# Reshaping a nanobody against an archaeal thioredoxin

The starting design is a 115-residue nanobody that sits against the helices and neighbouring loops of an archaeal thioredoxin, using all three CDRs and part of its framework. Every structure here, and every gain, loss or tie, comes from computation rather than measurement.

Target: MVFQELVTDLDLSNHDNFVKNDFSVVHYFSDAKMDCLCVLPIFEGIAEEFNGKAQFGKVNIEEAEDVAKKHKVLRVPSILFFKKGNVIDRIEKFNSEDALRDKISCLL

Starting nanobody: EVQLVESGGGLVQTGDSLRLSCAASGSLGIIYLGAWFRQAPGKQRELVARVSGVGKAHYADFAKVRFTISRDTAKQTVYLQMSSLRPEDTAVYYCAVFTRSGPYWGQGTQVTVSS

Structure prediction before any mutation:
């Protein structure tokens, strides 16, 4: 299997345009938090499962603090769900891959 | 059962270079992220660099200029090339590999940089 990164790196320059799509899922993380690093592979796997149905992005909050503040991301890991530029839901306490998959399926 | 084996540490002088290697003993499946961490005496373990499955690298600020992380997917190996070493780089360096089922850690390799 050829590995492919489907999760787009987002910062101030591209975040707002990225989330204007019909359905976007964004992971906010810090390299200083092991929990966040453990979520990265899970998030890539989920992005592969929903490829074509939602767009997936990630934000390193240490490199894009203004983006995190704009969306009131007060803790990491956090996952925000966007439809046409609007936050429609968020996960601020990551639970499991299955819980994330179920949430995405419910919001499609 | 998978083991990560680090090598390449040692005692060097200020200004020297070292290359750390980390190889997996068995199949890990898809490796989403390879990383090197370090821990100096009395300090918290900190990220030095990480490299994604497609080879995209990210570095801590102290490492951006002097260190290079890379990987060899066929050998399931992660490397850290360290240049222009300074005494403050003295630490135990740990390899980590992140898969969908969680992280795997090496035992650590000592790097000591003398004045």
């Amino acid at each position: 299997m050829v590995f492919q990164e489907l999760v787009t790196d987002l910062d101030l320059s591209n975040h707002d345009n990225f989330v204007k799509n019909d359905f976007s899922v964004v992971h906010y993380f810090s390299d200083a938090k092991m929990d966040c690093l453990c979520v990265l592979p899970i998030f890539e796997g989920i992005a592969e499962e929903f490829n074509g149905k939602a767009q997936f992005g990630k934000v390193n909050i240490e490199e894009a603090e203004d983006v995190a503040k704009k969306h009131k991301v007060l803790r990491v890991p956090s996952i925000l769900f966007f439809k046409k530029g609007n936050v429609i839901d968020r996960i601020e306490k990551f639970n499991s891959e299955d819980a994330l998959r179920d949430k995405i399926s419910c919001l499609l | 059962e998978v083991q990560l084996v680090e090598s390449g540490g040692g005692l060097v002088q200020t200004g020297d270079s070292l290359r750390l290697s980390c190889a997996a003993s068995g199949s890990l499946g898809i490796i989403y992220l390879g990383a090197w961490f370090r821990q100096a005496p009395g300090k918290q373990r900190e990220l030095v660099a990480r490299v994604s499955g497609v080879g995209k690298a990210h570095y801590a600020d102290f490492a951006k200029v002097r260190f290079t992380i890379s990987r060899d997917t066929a050998k399931q190996t992660v490397y850290l090339q360290m240049s222009s070493l300074r005494p403050e780089d003295t630490a135990v360096y740990y390899c980590a590999v992140f898969t969908r089922s969680g992280p795997y850690w090496g035992q650590g390799t000592q790097v000591t940089v003398s004045s």

Numbering is sequential along each chain, with no antibody scheme.

The nanobody's Phe37, Phe98, Pro103 and Trp105 cover a hydrophobic patch formed by target Met34, Leu37 and Cys38. Its Leu47, Arg50 and His58 gather around target Asp31, while its Arg100 reaches target Glu49 and Glu97. CDR1 and CDR2 meet the target's N-terminal loop at Phe3, Glu5 and Asp9.

## 1. I30V and V54T

In the nanobody, Ile30 of CDR1 rests on target Phe3, and Val54 of CDR2 on target Phe3 and Glu5. What are I30V and V54T likely to do to binding?

Result: Likely nothing, so the starting design stays.

Val30 shifts to target Met1. Thr54, similar in shape to valine, keeps both contacts and adds a hydrogen bond to Glu5, which may only repay the cost of taking its hydroxyl out of water.

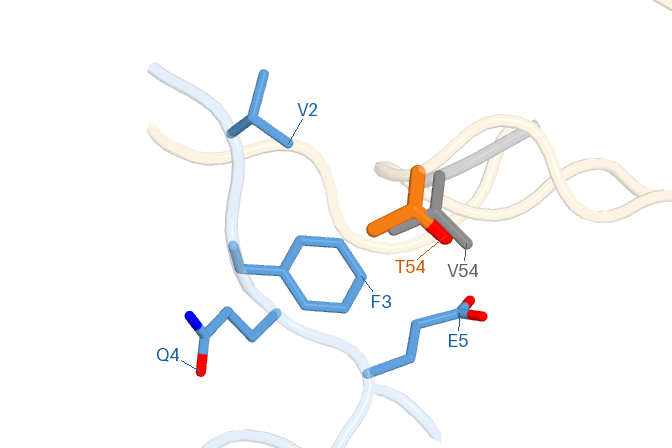
V54T beside target Phe3 and Glu5, with the old side chain gray, the new one orange and target residues blue. In every panel, a dashed line is a polar contact in that particular model; the discussion ignores those that don't recur across predictions.

## 2. R50G and R100Q

Arg50 in CDR2 forms a salt bridge with target Asp31. Arg100 in CDR3 lies over target Gly45 and pairs with Glu49 and Glu97. Which way does predicted affinity move with R50G and R100Q?

Result: Sharply downward.

The mutant cannot be placed on the target with confidence. Losing salt bridges at two acidic sites is a plausible cause, though the two effects cannot be separated here.

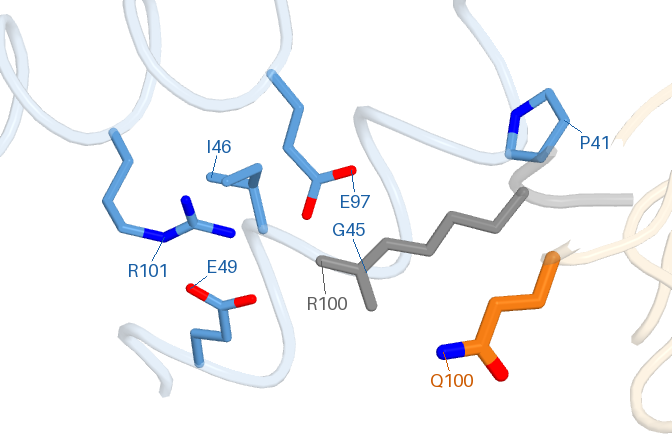
R100Q laid onto the earlier design's pose, near target Gly45, Glu49, Glu97 and Arg101.

## 3. H58K

His58 in CDR2 hydrogen-bonds to target Asp31 and Glu63. Is the H58K mutant expected to bind more or less avidly than the best design so far?

Result: About equally avidly.

Lys58 makes a salt bridge with Glu63 but gives up the bond to Asp31, apparently an even trade.

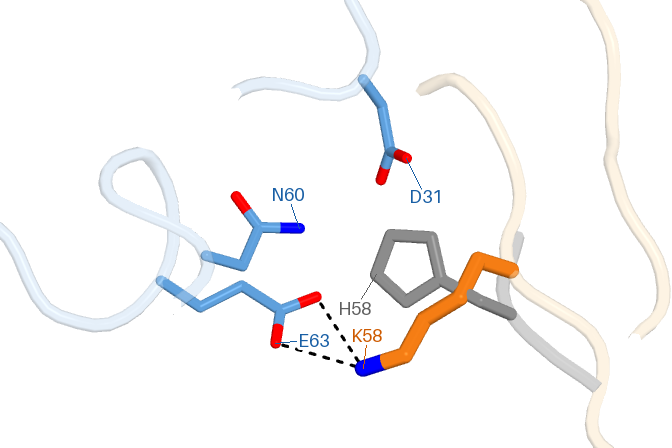
H58K beside target Asp31, Asn60 and Glu63.

## 4. G53S

Gly53 in CDR2 only grazes target Phe3. Is G53S a help, a hindrance or neither for predicted binding?

Result: Neither, really.

Ser53 finds no lasting partner on the target, so its hydroxyl seems to have nothing to contribute in this pose.

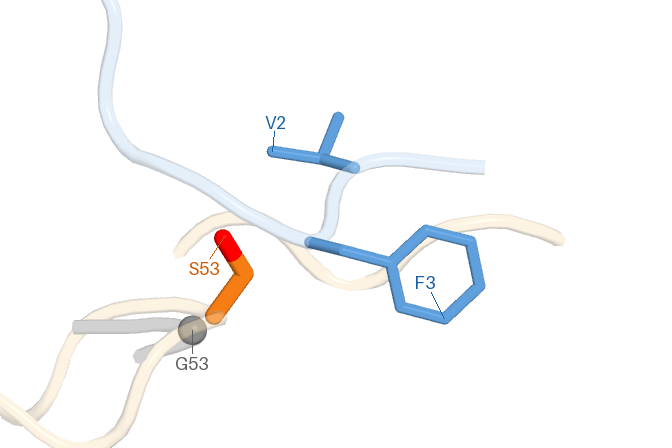
G53S near target Val2 and Phe3.

## 5. I31H

Ile31 in CDR1 has no consistent contact with the target. Is I31H likely to strengthen binding?

Result: Yes, likely. This becomes the best design so far, and I31H carries forward.

His31 lies against target Phe3, Glu44, Gly45 and Glu48, and hydrogen-bonds to Glu48. A polar ring probably suits this acidic helix better than a hydrocarbon does.

The surrounding interface adjusts too. Nanobody Arg50 picks up target Leu40, and Arg100 picks up target Pro41 and Ile42. Meanwhile nanobody Tyr32 leaves target Pro41 and Glu44, and Ser52 loses its bond to target Glu5.

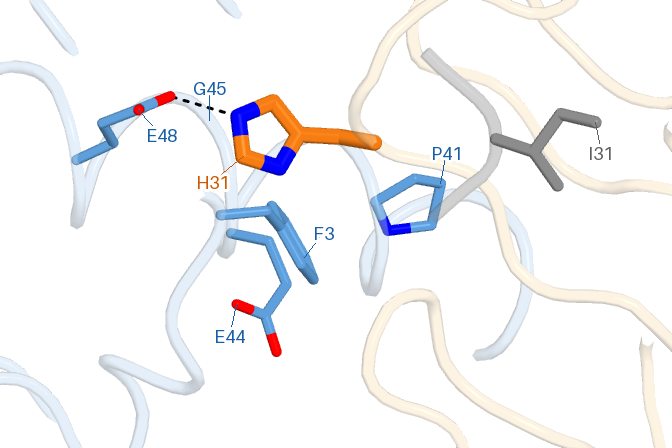
I31H, with the old binder laid onto the new pose, near target Phe3, Glu44, Gly45 and Glu48.

## 6. S101A

Ser101 in CDR3 does not engage the target steadily. Would S101A make a stronger or weaker predicted binder?

Result: Neither; it is comparable to before.

Ala101 is just as uninvolved, suggesting that the interface has little use for the hydroxyl.

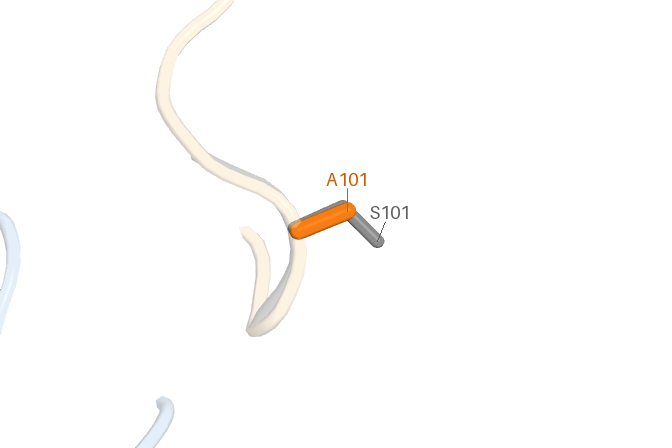
S101A, with no target residue close enough to draw.

## 7. H58N

Nanobody His58 currently hydrogen-bonds to target Asp31. What is H58N likely to do to binding?

Result: Probably nothing.

Asn58 holds no stable contact, and nanobody Arg100 slips off target Pro41. Like H58K, this suggests the bond to Asp31 is dispensable, perhaps because nanobody Arg50 already pairs with that carboxylate.

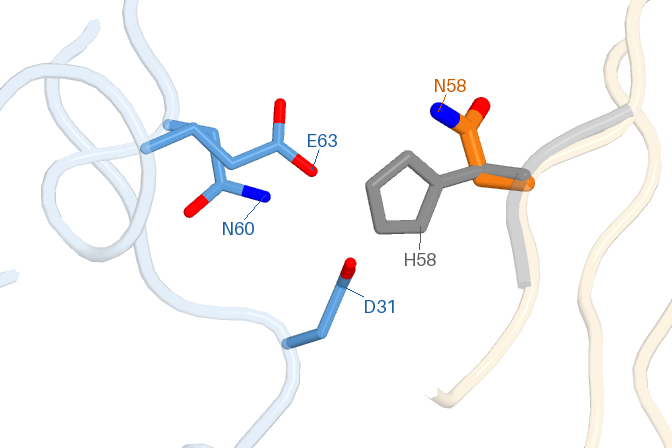
H58N near target Asp31, Asn60 and Glu63.

## 8. H31R and L33Y

In CDR1, His31 touches target Phe3, Glu44 and Gly45 and bonds to Glu48, while Leu33 leans on target Leu40. Where does computed affinity go with H31R and L33Y?

Result: Nowhere; it stays about level.

Arg31 keeps only Glu48 as a partner, now through a salt bridge. Tyr33 spreads over target Leu40, Pro41 and Glu44, hydrogen-bonding to the last, and nanobody Arg100 loses target Ile42. The tyrosine's wider reach may offset the loss of the histidine's packing.

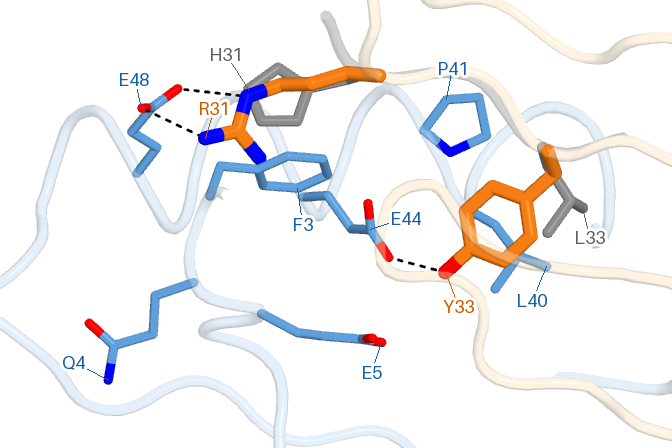
H31R and L33Y near target Leu40, Pro41, Glu44 and Glu48.

## 9. R50S

Nanobody Arg50 pairs with target Asp31 and also touches Leu40. Should the R50S mutant bind more or less avidly than the best design so far?

Result: Less avidly, by prediction.

Short, neutral Ser50 keeps neither contact. Nanobody His58 settles against Asp31, but Ile30, His31 and Arg100 each lose some packing on the target. The arginine's charge and reach probably help anchor the whole pose.

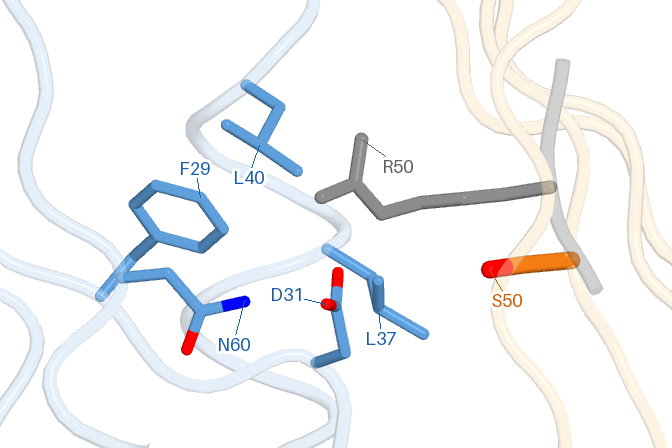
R50S near target Phe29, Asp31, Leu37 and Leu40.

## 10. H31K and G53M

Nanobody His31 spans target Phe3 and the helix from Glu44 to Glu48, while Gly53 just brushes Phe3. What is the predicted verdict on H31K with G53M: help, hindrance or neither?

Result: Neither.

Lys31 keeps Phe3 and forms a salt bridge with Glu48, while Met53 covers Phe3 and Glu44. Nanobody Ser52 and Arg100 regain polar links to target Glu5 and Glu49, respectively, but Arg50 loses target Leu40 and Arg100 loses target Pro41. The gains and losses appear to cancel.

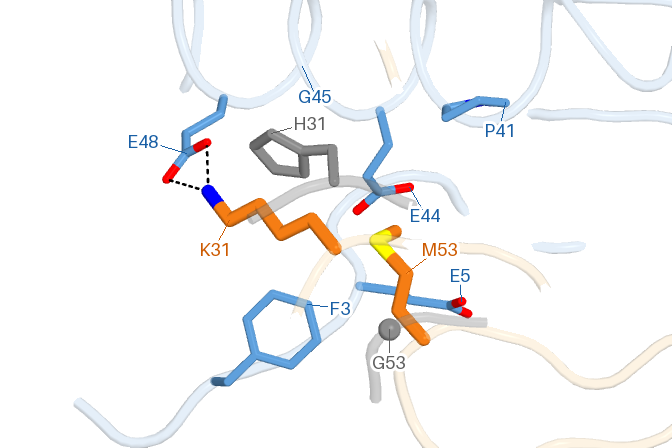
H31K and G53M near target Phe3, Glu44 and Glu48.

## 11. G53D and F98D

Nanobody Gly53 sits at the edge of target Phe3, and Phe98 in CDR3 covers target Met34, Leu37, Cys38 and Pro41. Are G53D and F98D likely to strengthen binding?

Result: No, they probably weaken it greatly.

No reliable pose emerges. Asp98 would press a charge into a hydrophobic patch, and Asp53 would add negative charge near target Glu44. Either or both could be responsible.

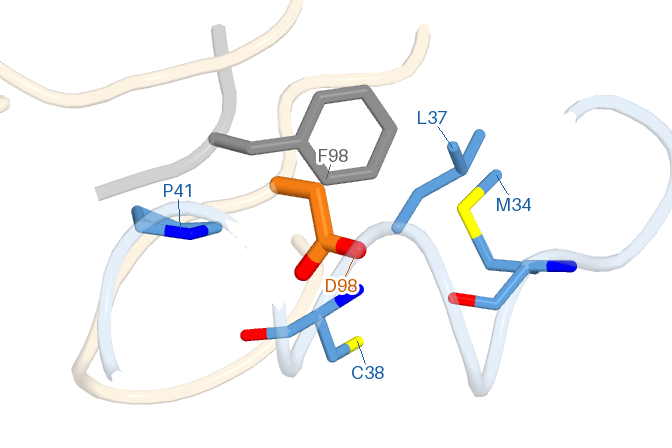
F98D beside target Met34, Leu37, Cys38 and Pro41.

## 12. F98L

The ring of nanobody Phe98 stretches across that same patch, from target Met34 to Pro41. Would F98L give a stronger or weaker binder?

Result: Neither; predicted binding is comparable.

Leu98 holds target Met34 and Leu37 but not Cys38 or Pro41, and nanobody Pro103 adds a contact with Met34. Hydrophobic cover seems to matter more here than aromaticity.

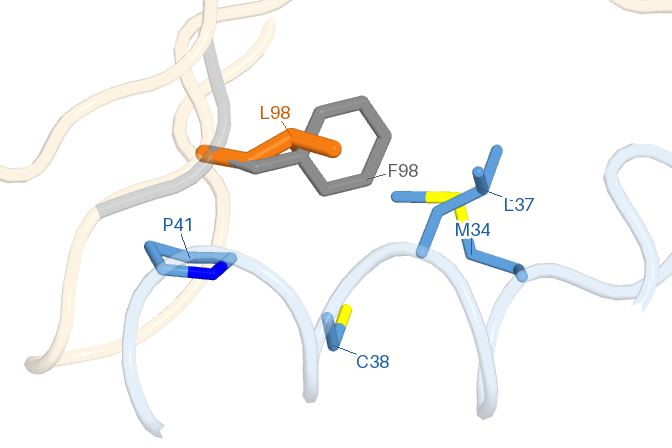
F98L beside target Met34, Leu37, Cys38 and Pro41.

## 13. R100I

Nanobody Arg100 runs along target Pro41, Ile42 and Gly45 to pair with Glu97, close to the like charge of target Arg101. What is R100I likely to do to binding?

Result: Likely diminish it.

Ile100 touches Ile42 and Glu97 but cannot form a salt bridge. Nanobody Leu33 gains target Pro41, while Ile30, His31 and Val54 all lose some packing on the target. The salt bridge seems to be worth more than any relief from repulsion.

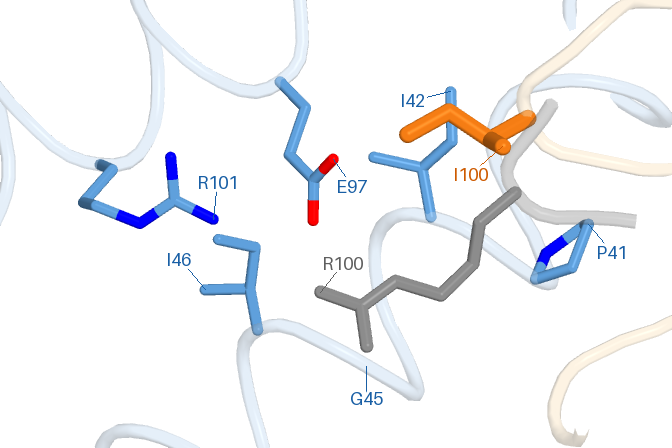
R100I near target Ile42, Gly45, Glu97 and Arg101.

## 14. G53S

Nanobody Gly53 still only skims target Phe3, in a design that now carries His31. Which way does modelled affinity move with G53S?

Result: Upward. G53S joins I31H in the best design so far.

Ser53 rests on Phe3 and hydrogen-bonds to target Glu44, while nanobody Arg100 lets go of target Ile42. The same substitution is neutral in mutant 4, so the rearrangement that comes with His31 probably brings Glu44 within the serine's reach. A substitution's value can depend on its neighbours.

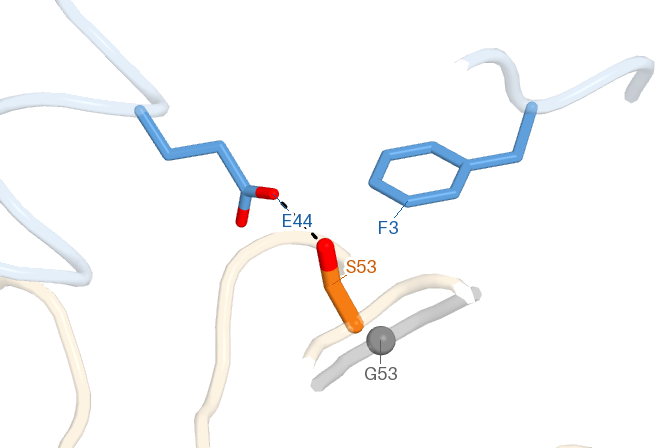
G53S beside target Phe3 and Glu44.

## 15. L28I

Leu28 in CDR1 makes no lasting target contact. Is the L28I mutant predicted to bind more or less avidly than the best design so far?

Result: Less avidly.

Ile28 also stays off the target, yet nanobody His31 and Ser53 both lose target Phe3, while Arg100 regains target Ile42. Branching next to the backbone may nudge the loop, but no direct contact explains the drop.

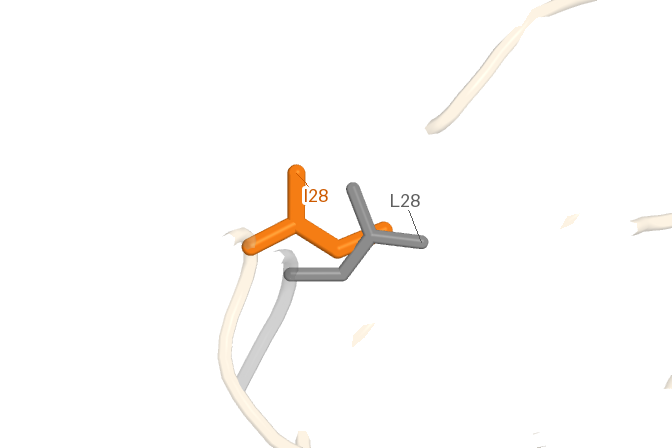
L28I, with no target residue near enough to show.

## 16. L28I and I30P

Nanobody Leu28 lies outside the interface, and nearby Ile30 touches target Phe3. Is L28I with I30P expected to help binding, hinder it or do neither?

Result: Neither, really, so the pair is not kept.

Pro30 holds Phe3 and Ile28 remains uninvolved. Nanobody Ser53 loses Phe3, and Arg100 regains target Ile42. Compared with mutant 15, proline appears to offset the cost of L28I, perhaps by restricting the loop's shape.

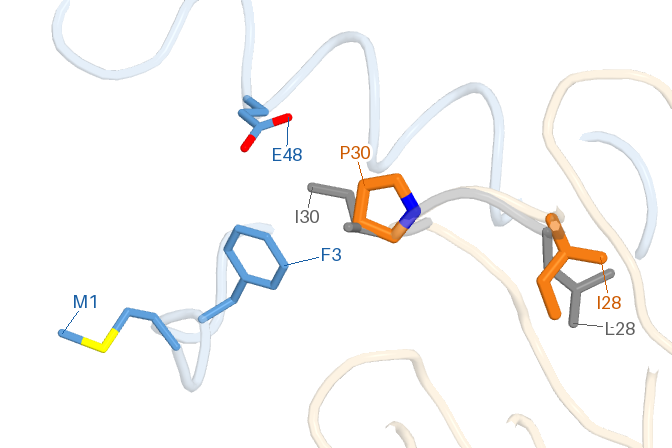
I30P and L28I with target Met1, Phe3 and Glu48.

## 17. I30P and G34L

In CDR1, Ile30 rests on target Phe3, while Gly34 has no regular target partner. Are I30P and G34L likely to strengthen binding?

Result: Yes, likely. Both enter the best design so far.

Neither new residue touches the target consistently. Nanobody Ser52 recovers its hydrogen bond to target Glu5, but His31 and Ser53 leave target Phe3, and Arg50 loses packing on target Asp31 while keeping the salt bridge. These contacts do not readily explain the gain. Removing a flexible glycine and adding a proline may stiffen CDR1, though neither substitution can be credited alone.

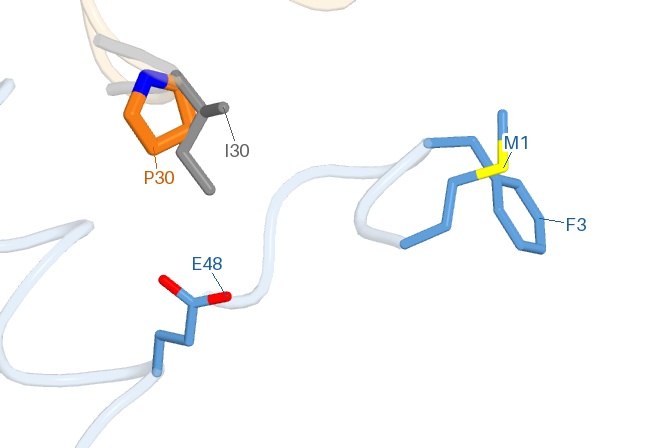
I30P with target Met1, Phe3 and Glu48.

## 18. L28I

Nanobody Leu28 still lacks a target partner, now in a loop carrying Pro30 and Leu34. Would L28I make a stronger or weaker binder here?

Result: Neither; computed binding is much as before.

Ile28 gains no contact. Nanobody Arg100 adds target Pro41, Ser52 loses its bond to target Glu5, and Val54 leaves target Phe3. As in mutant 16, a loop containing Pro30 seems to tolerate the isoleucine.

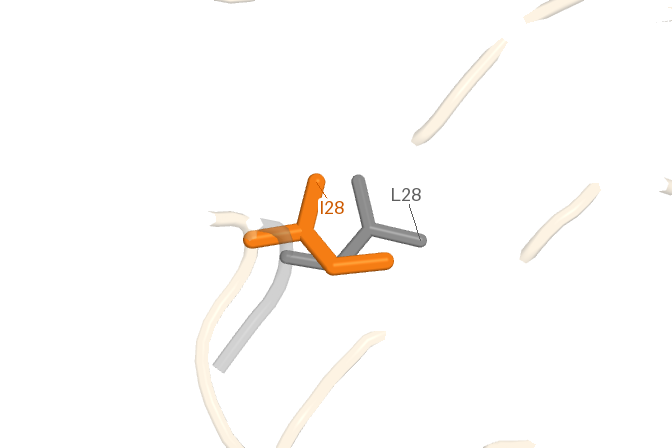
L28I, with no target residue in drawing range.

## 19. R50N and R100V

Nanobody Arg50 pairs with target Asp31, and Arg100 crosses target Gly45 to pair with Glu97. What are R50N and R100V likely to do to binding?

Result: Likely diminish it, by a lot.

Asn50 hydrogen-bonds to Asp31, and Val100 sits on target Pro41 and Ile42. Nanobody His58 gains packing on Asp31, while Leu33 loses target Leu40. Both salt bridges are gone, and neutral contacts appear to be poor replacements, in line with mutants 9 and 13.

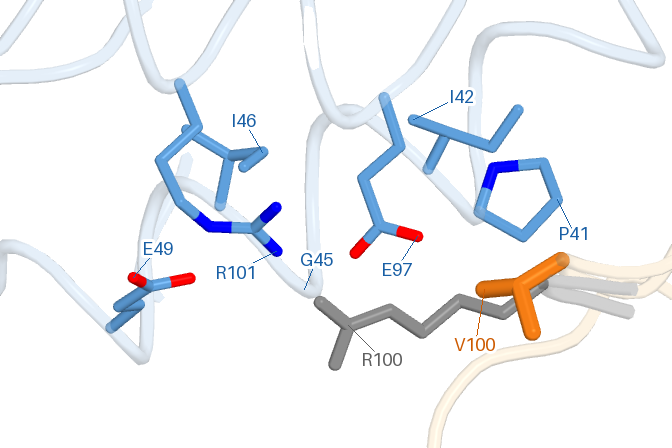
R100V near target Pro41, Ile42, Glu97 and Arg101.

## The final design

The best design overall is mutant 17, which carries I30P, I31H, G34L and G53S. It is predicted to bind far better than the start, and its interface is modelled with confidence.

Final nanobody: EVQLVESGGGLVQTGDSLRLSCAASGSLGPHYLLAWFRQAPGKQRELVARVSSVGKAHYADFAKVRFTISRDTAKQTVYLQMSSLRPEDTAVYYCAVFTRSGPYWGQGTQVTVSS

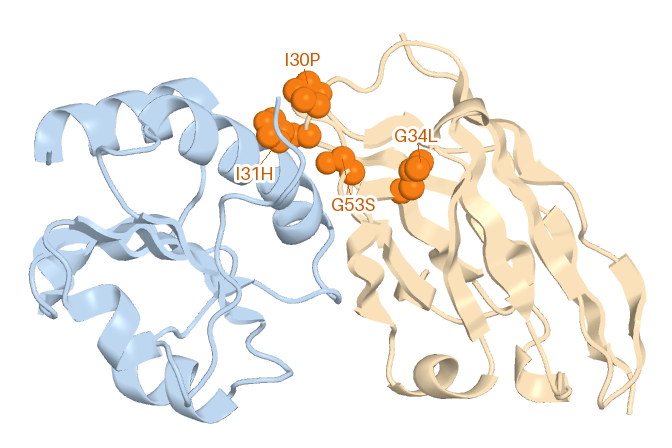
The final complex, with the target pale blue, the binder pale orange and side chains that differ from the start as orange spheres.

## What this target wants

The predictions favor long, positive side chains at nanobody positions 50 and 100, where arginines pair with target Asp31 and Glu97. They also favor hydrophobic cover over target Met34, Leu37 and Cys38. Phenylalanine or leucine serves at nanobody position 98, alongside Phe37, Pro103 and Trp105, which are never varied.

Position 31 does well with a hydrogen-bond donor that reaches target Glu48. Histidine brings a predicted gain, and arginine and lysine match it within double mutants. With His31 present, serine at position 53 helps, probably by bonding to target Glu44. Pro30 and Leu34 are favored together, possibly for loop shape, while position 58 accepts lysine or asparagine.

The predictions argue against neutral replacements for either arginine, and especially both, and against the pair of aspartates at positions 53 and 98. They also call for care with loop residues outside the interface: L28I is costly with Ile30, though tolerated in the designs carrying Pro30.